User: The target is a CinA C-terminal domain-containing protein from Actinomycetota.

Target sequence: MSVVSQEAVEAMALGVCDLLGADVSVAVSGAAGPYPHEGQEPGTVWMATNVTGDVESFKVLFPFDRAQIRQFTVITVLNALRKRLESPRETF

Starting nanobody, numbered sequentially: QVQLVESGGGLVQPRGSLRLSCAASGFTVDDYQMSWYRQAPGKEREMVSTIAQNADFTNYSDSVKGRFTISRDNAKNTVYLHMNSLKPEDTAVYYCNAFDGYHDPWGQGTQVTVSS

Co-folded model of the target and the binder:
């Protein structure tokens, strides 16, 4: 299993909730995976959101420098979580 | 019923300026990462500029940095690309894109031609 993959990021989001006893989590993993290098661009980031065990994930390509990839990644994954928490399913 | 409609393209002389508009309907532009891409004949589509969701973080490709500016007007639900100091190599169809992790709509594009 690749460390930069859909399966890896979903496992991370599930694992964080189990480890911390939390109901909600996010996880991200870039194209450099756990071994990032300065200035290296592949720009691919996998993101997962976990809401009470219901995990969703997606991939984004950021053709940006490393600092901007980090900034956009945080904004993107947190907004994805926010939208899940604000969805019509709130009527449950 | 999600739509992105680009406008403002045209023929312009080198060193000229244009403002492209991307009017959105069916969603709020502030909730999406809004991007401009362009595609010249025989080339792959490339990112030109991006503005983040719910924030003022922007990115520009090296080829346009310092010449182009992306902005968002939430009251008009519209994103702009202000293009200055235009060069013949800026000739392309310019596309607006929105992305929020789940949706990835594209406009149909607007042609920009910089005469040589």

Every effect on binding described here comes from computation on modelled structures, with nothing measured.

What does G101D do? In the binder's CDR3, G101 only grazes target F58.

Advisor: Predicted binding is sharply reduced, and the starting design remains the incumbent. The mutant cannot be placed reliably on the target. Perhaps a charged side chain fits poorly beside F58, or the loop needs glycine's flexibility.

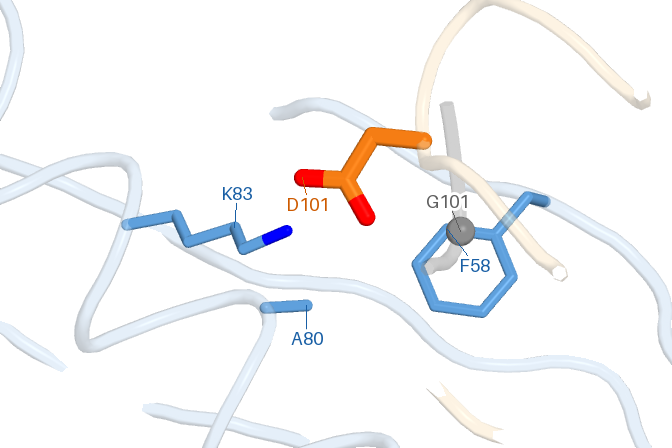
G101D overlaid on the earlier pose near target F58, A80 and K83, with the old side chain gray, the new orange and target residues blue. Each close-up shows one of several predicted models, with close polar atoms joined by dashes; the text follows the consensus of the predictions, so the two can differ.

User: What about N59S with Y102F? N59, in CDR2, touches target F64 and F72 and hydrogen-bonds to Q68. Y102 meets target R84 and bonds to A80's backbone.

Advisor: Predicted binding is improved, making this the incumbent. S59 keeps the Q68 bond and both aromatic contacts. F102 gives up the backbone bond but lies against target A80, K83 and R84, so the hydroxyl seems dispensable. Either substitution could be responsible.

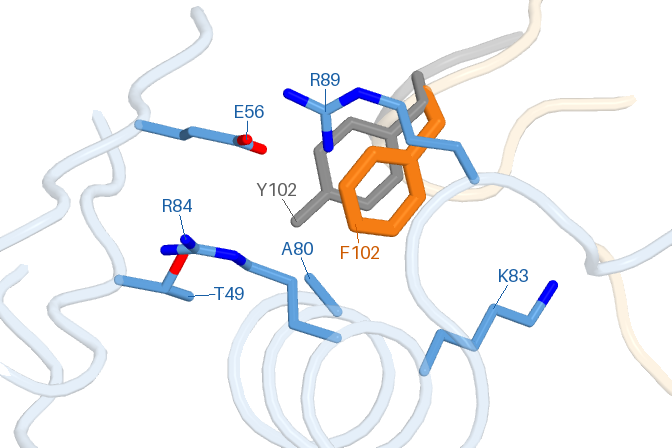
Y102F among target E56, A80, K83 and R84.

User: And D56N, S59N and F102Y? Binder D56 has no lasting contact, while S59 and F102 sit as just described.

Advisor: This mutant is expected to reduce affinity and is dropped. N56 stays unengaged, while N59 and Y102 recover their earlier contacts. Undoing the previous pair probably explains the loss, though D56N may contribute.

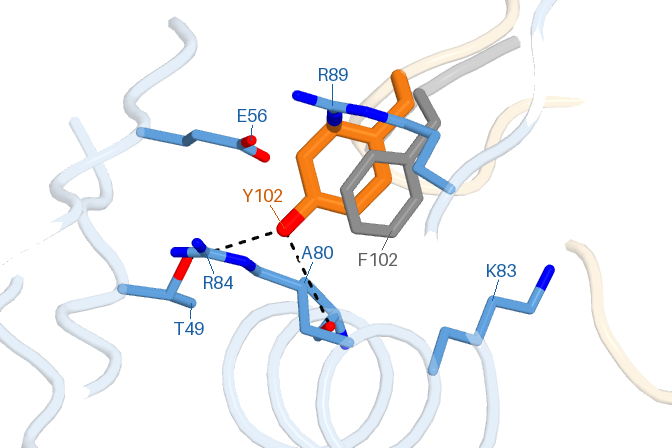
F102Y beside target E56, A80, K83 and R84.

User: How do Y32M, F57W and T58W fare? Binder Y32 brushes target K83, F57 covers Q68, Q71, F72 and I75, and T58 skims Q68 and F72.

Advisor: Predicted binding is essentially unchanged, so the incumbent stays. M32 reaches target F92, W57 adds a hydrogen bond to Q68, and W58 remains peripheral. Binder S59 loses its own Q68 bond, so gains and losses may cancel.

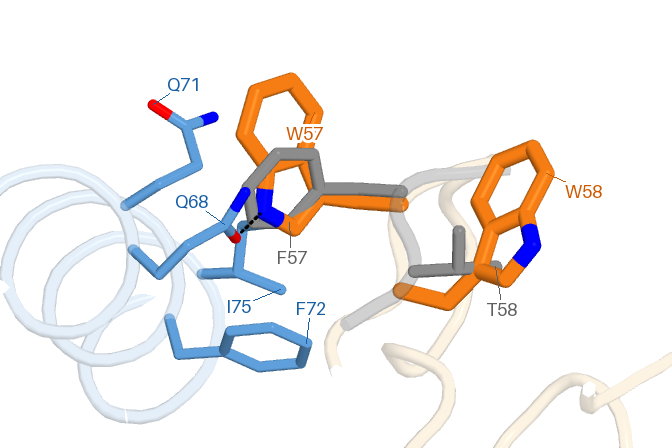
F57W and T58W near target Q68, Q71, F72 and I75.

User: What about Y32G with H103D? Binder Y32 brushes target K83, and H103 has no persistent partner.

Advisor: Predicted binding is reduced, and neither is kept. The new residues make no stable contact, and binder D31 loses its salt bridge to target K83. Removing tyrosine may loosen CDR1, an indirect effect.

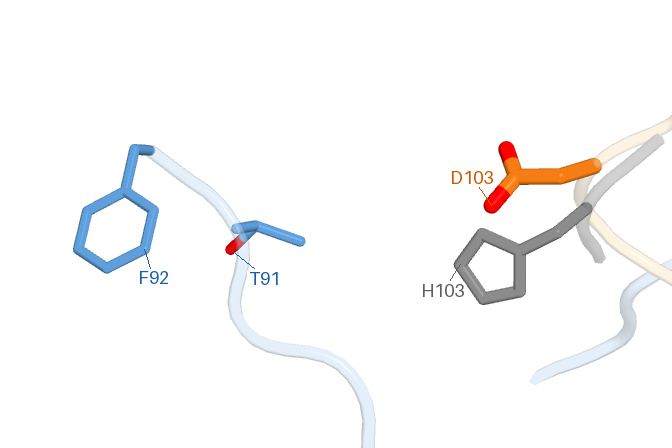
H103D near target T91 and F92.

User: And F57M, F99R and G101P? Binder F57 covers target Q68, Q71, F72 and I75, F99 rests against F58 and V60, and G101 grazes F58.

Advisor: The trio is expected to reduce affinity and is set aside. M57 keeps most contacts and P101 meets target F58, but R99 hardly reaches V60, and both salt bridges to K83 disappear. Arginine plausibly suits this hydrophobic strand poorly, though proline could also distort CDR3.

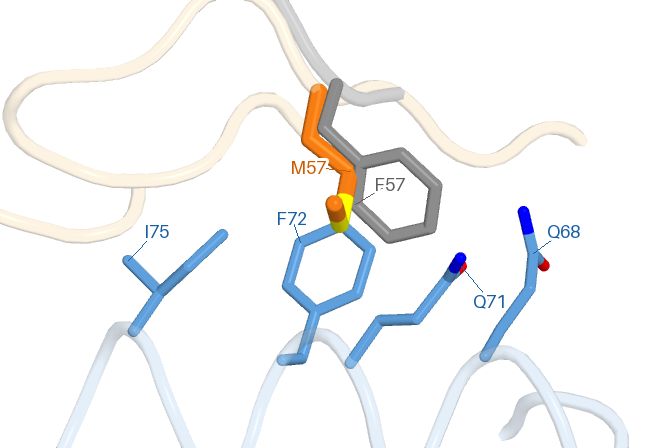
F57M against target Q68, Q71, F72 and I75.

User: What does T58S do alone? Binder T58 skims target Q68 and F72.

Advisor: Predicted binding is about the same, leaving the incumbent in place. S58 just brushes target F72, consistent with a position that contributes little.

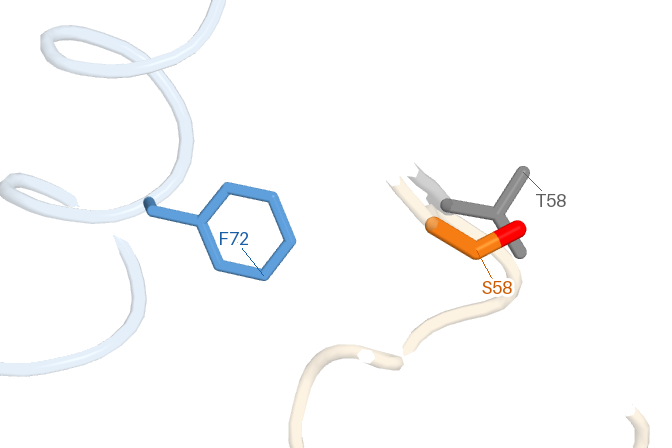
T58S near target F72.

User: How about F57P, S59N and F99D? Binder F57 and S59 flank target F72, S59 bonds to Q68, and F99 contacts F58 and V60.

Advisor: Predicted binding is greatly reduced, and the incumbent stands. No dependable binding arrangement emerges. Proline may disrupt CDR2, and aspartate would put charge against a hydrophobic patch, but their effects cannot be separated.

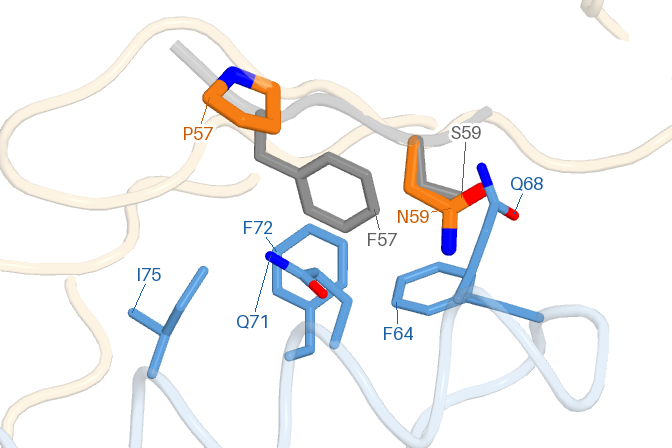
F57P and S59N overlaid on the earlier pose near target F64, Q68, Q71, F72 and I75.

User: And F57Q alone, at the ring covering target Q68, Q71, F72 and I75?

Advisor: Predicted binding is effectively unchanged, and F57 is retained. Q57 still lies along target Q71, F72 and I75 and hydrogen-bonds to Q71, which may compensate for losing the ring.

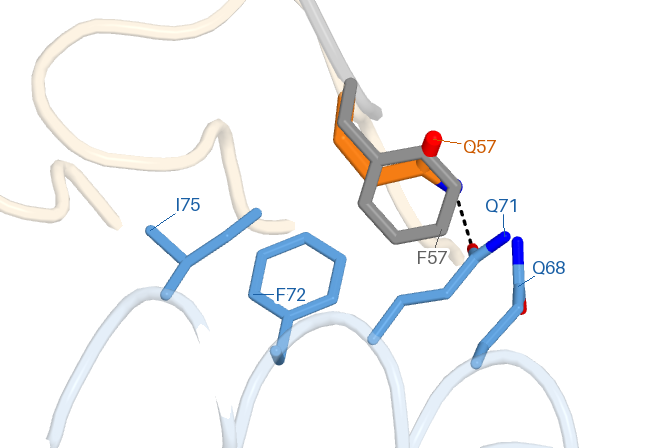
F57Q beside target Q68, Q71, F72 and I75.

User: What about D31E with S59N? Binder D31 forms salt bridges with target R82 and K83, while S59 touches F64 and F72 and bonds to Q68.

Advisor: These are expected to reduce affinity and are discarded. E31 loses both bridges, suggesting that the right charge also needs the right length. N59 keeps the Q68 bond but leaves target F72, so it may share the cost.

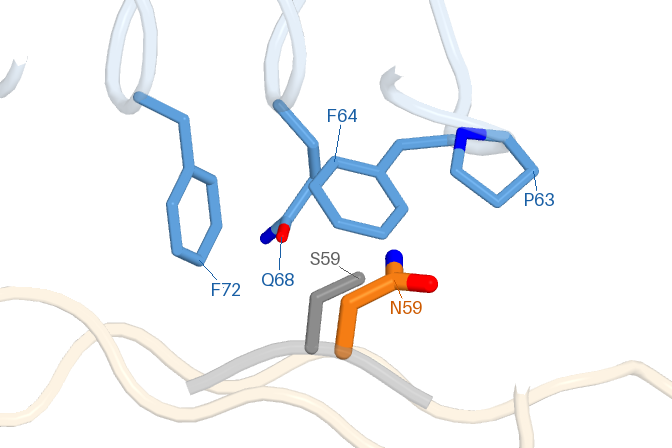
S59N near target P63, F64, Q68 and F72.

User: What does Q53P do? In CDR2, Q53 leans against target N79.

Advisor: It is expected to enhance affinity and joins the incumbent. P53 contacts both I75 and N79 on the target helix. Binder D31 shifts its backbone hydrogen bond from K83 to N79, while Y32 and Q33 gain bonds to target E90 and T76. Proline may steady the loop while adding nonpolar contact.

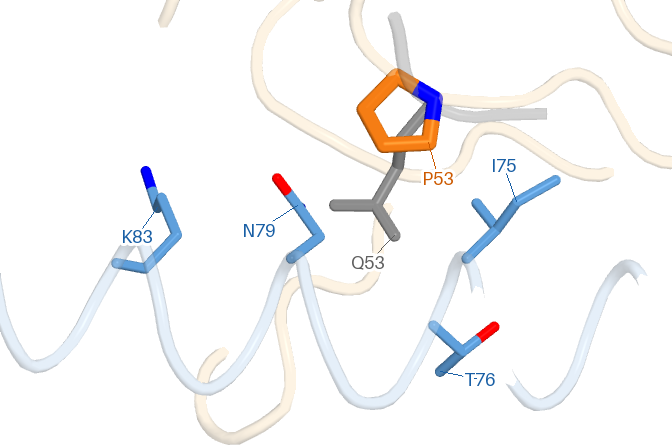
Q53P beside target I75, T76, N79 and K83.

User: And T50S, F57L and T58S? Binder T50 touches target F64 and F72, F57 now meets Q71, F72 and I75, and T58 skims Q68 and F72.

Advisor: With predicted binding roughly unchanged, the incumbent holds. S50 keeps both partners, L57 loses target I75, and S58 stays marginal. Modest trimming here appears tolerable.

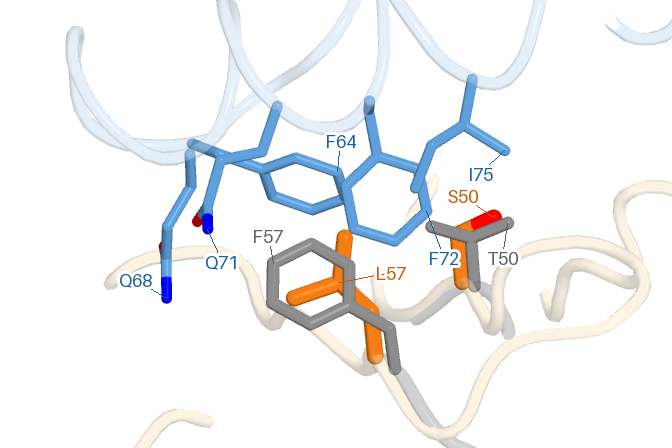
F57L and T50S near target F64, Q68, Q71, F72 and I75.

User: How do G26V, Q33L and N54L fare? Binder G26 has no regular partner, Q33 touches target F72 and bonds to T76, and N54 grazes N79 and R82.

Advisor: Predicted binding is improved, and all three carry forward. V26 meets target F92, as do binder Q3 and F27. L33 trades its hydrogen bond for contact with target F62 alongside F72, and L54 lies against R82. Added hydrophobic contact is the likely reason, though no substitution can be singled out.

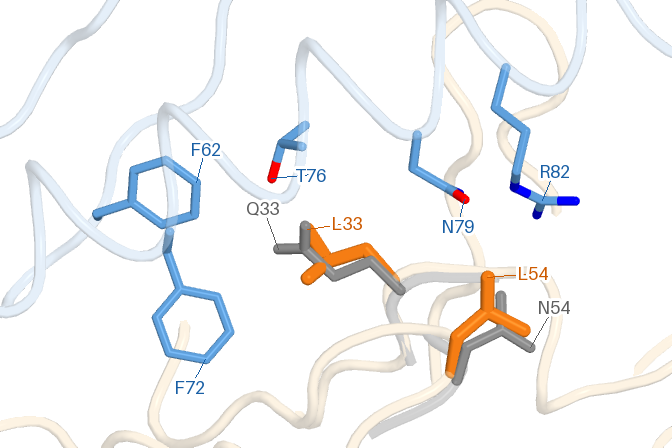
Q33L and N54L among target F62, F72, T76, N79 and R82.

User: What about G101I with F102W? Binder G101 grazes target F58 and A80, and F102 now rests against R89.

Advisor: Predicted binding is steeply reduced, so both are rejected. I101 contacts target F58, A80 and R84, and W102 hydrogen-bonds to E56, yet binder D100 loses its salt bridge to K83. The extra bulk may displace CDR3, outweighing the new contacts.

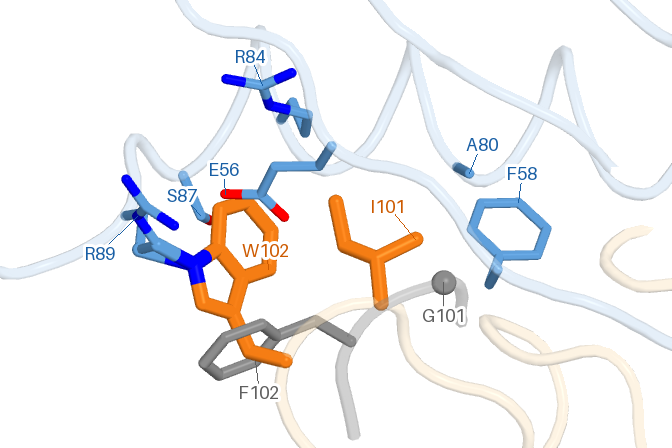
F102W and G101I near target E56, F58, A80, R84 and R89.

User: And L33S with S59V? Binder L33 contacts target F62 and F72, while S59 touches F64 and F72 and bonds to Q68.

Advisor: The pair is expected to reduce affinity, and the incumbent remains. S33 only skims target F72 and T76, and V59 keeps its neighbours but cannot form the side-chain hydrogen bond. Either loss could matter.

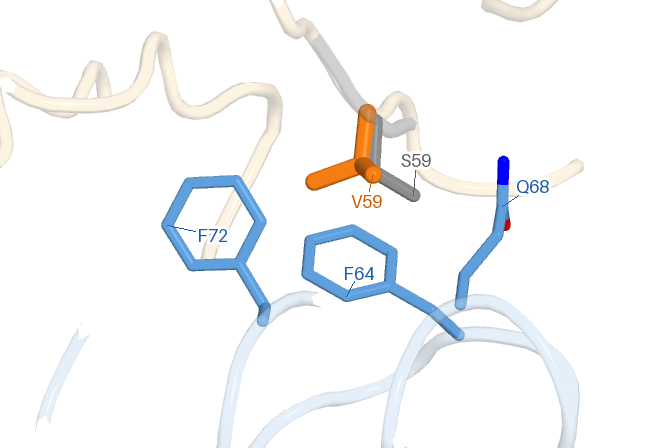
S59V beside target F64, Q68 and F72.

User: How about F27P, L33I and A52H? Binder F27 touches target F92, L33 meets F62 and F72, and A52 sits against F72 and I75.

Advisor: Predicted binding is heavily reduced, and none is adopted. The complex cannot be modelled with confidence. Histidine may crowd the target helix, or proline may distort CDR1, but the cause is unresolved.

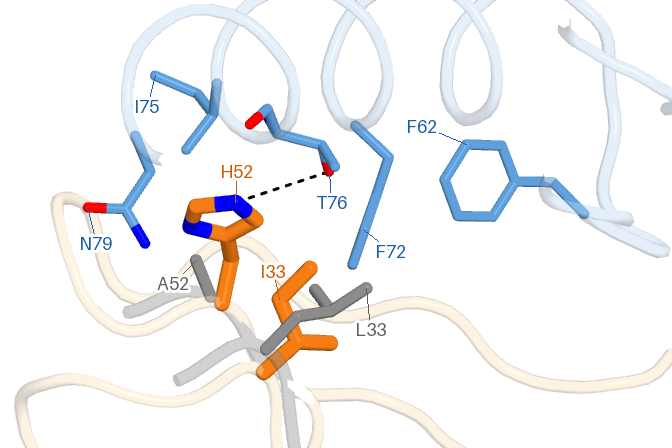
A52H and L33I near target F62, F72, I75, T76 and N79.

User: Which design comes out best, and what does this target want?

Advisor: The best carries G26V, Q33L, Q53P, N54L, N59S and Y102F, with a confidently modelled interface and predicted binding greatly improved over the start.

Final sequence: QVQLVESGGGLVQPRGSLRLSCAASVFTVDDYLMSWYRQAPGKEREMVSTIAPLADFTSYSDSVKGRFTISRDNAKNTVYLHMNSLKPEDTAVYYCNAFDGFHDPWGQGTQVTVSS

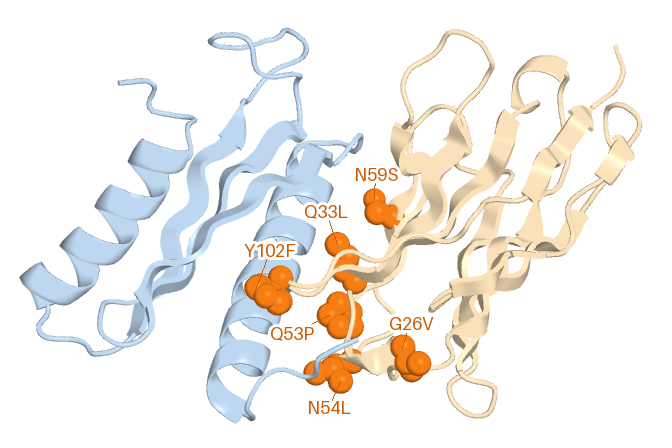
The final complex, with the target pale blue, the binder pale orange and side chains differing from the start as orange spheres.

The predictions favor nonpolar cover for target F62, F64, F72 and I75, supplied by binder L33, M47, T50, A52 and P53. They also favor binder F99 against target F58 and V60, V26 and F27 against F92, and L54 and F102 beside R82 and R89, though these residues are never tested singly.

The favored polar anchors are binder D31 and D100, pairing with target R82 and K83, and a small hydrogen-bonding serine at 59 facing Q68. Binder positions 57 and 58 accept several side chains, while 101 is best left as glycine. The predictions argue against charge at 99 or 101 and, more tentatively, against bulk at 52, proline at 27 or 57, and new contacts that come at the cost of the salt bridges.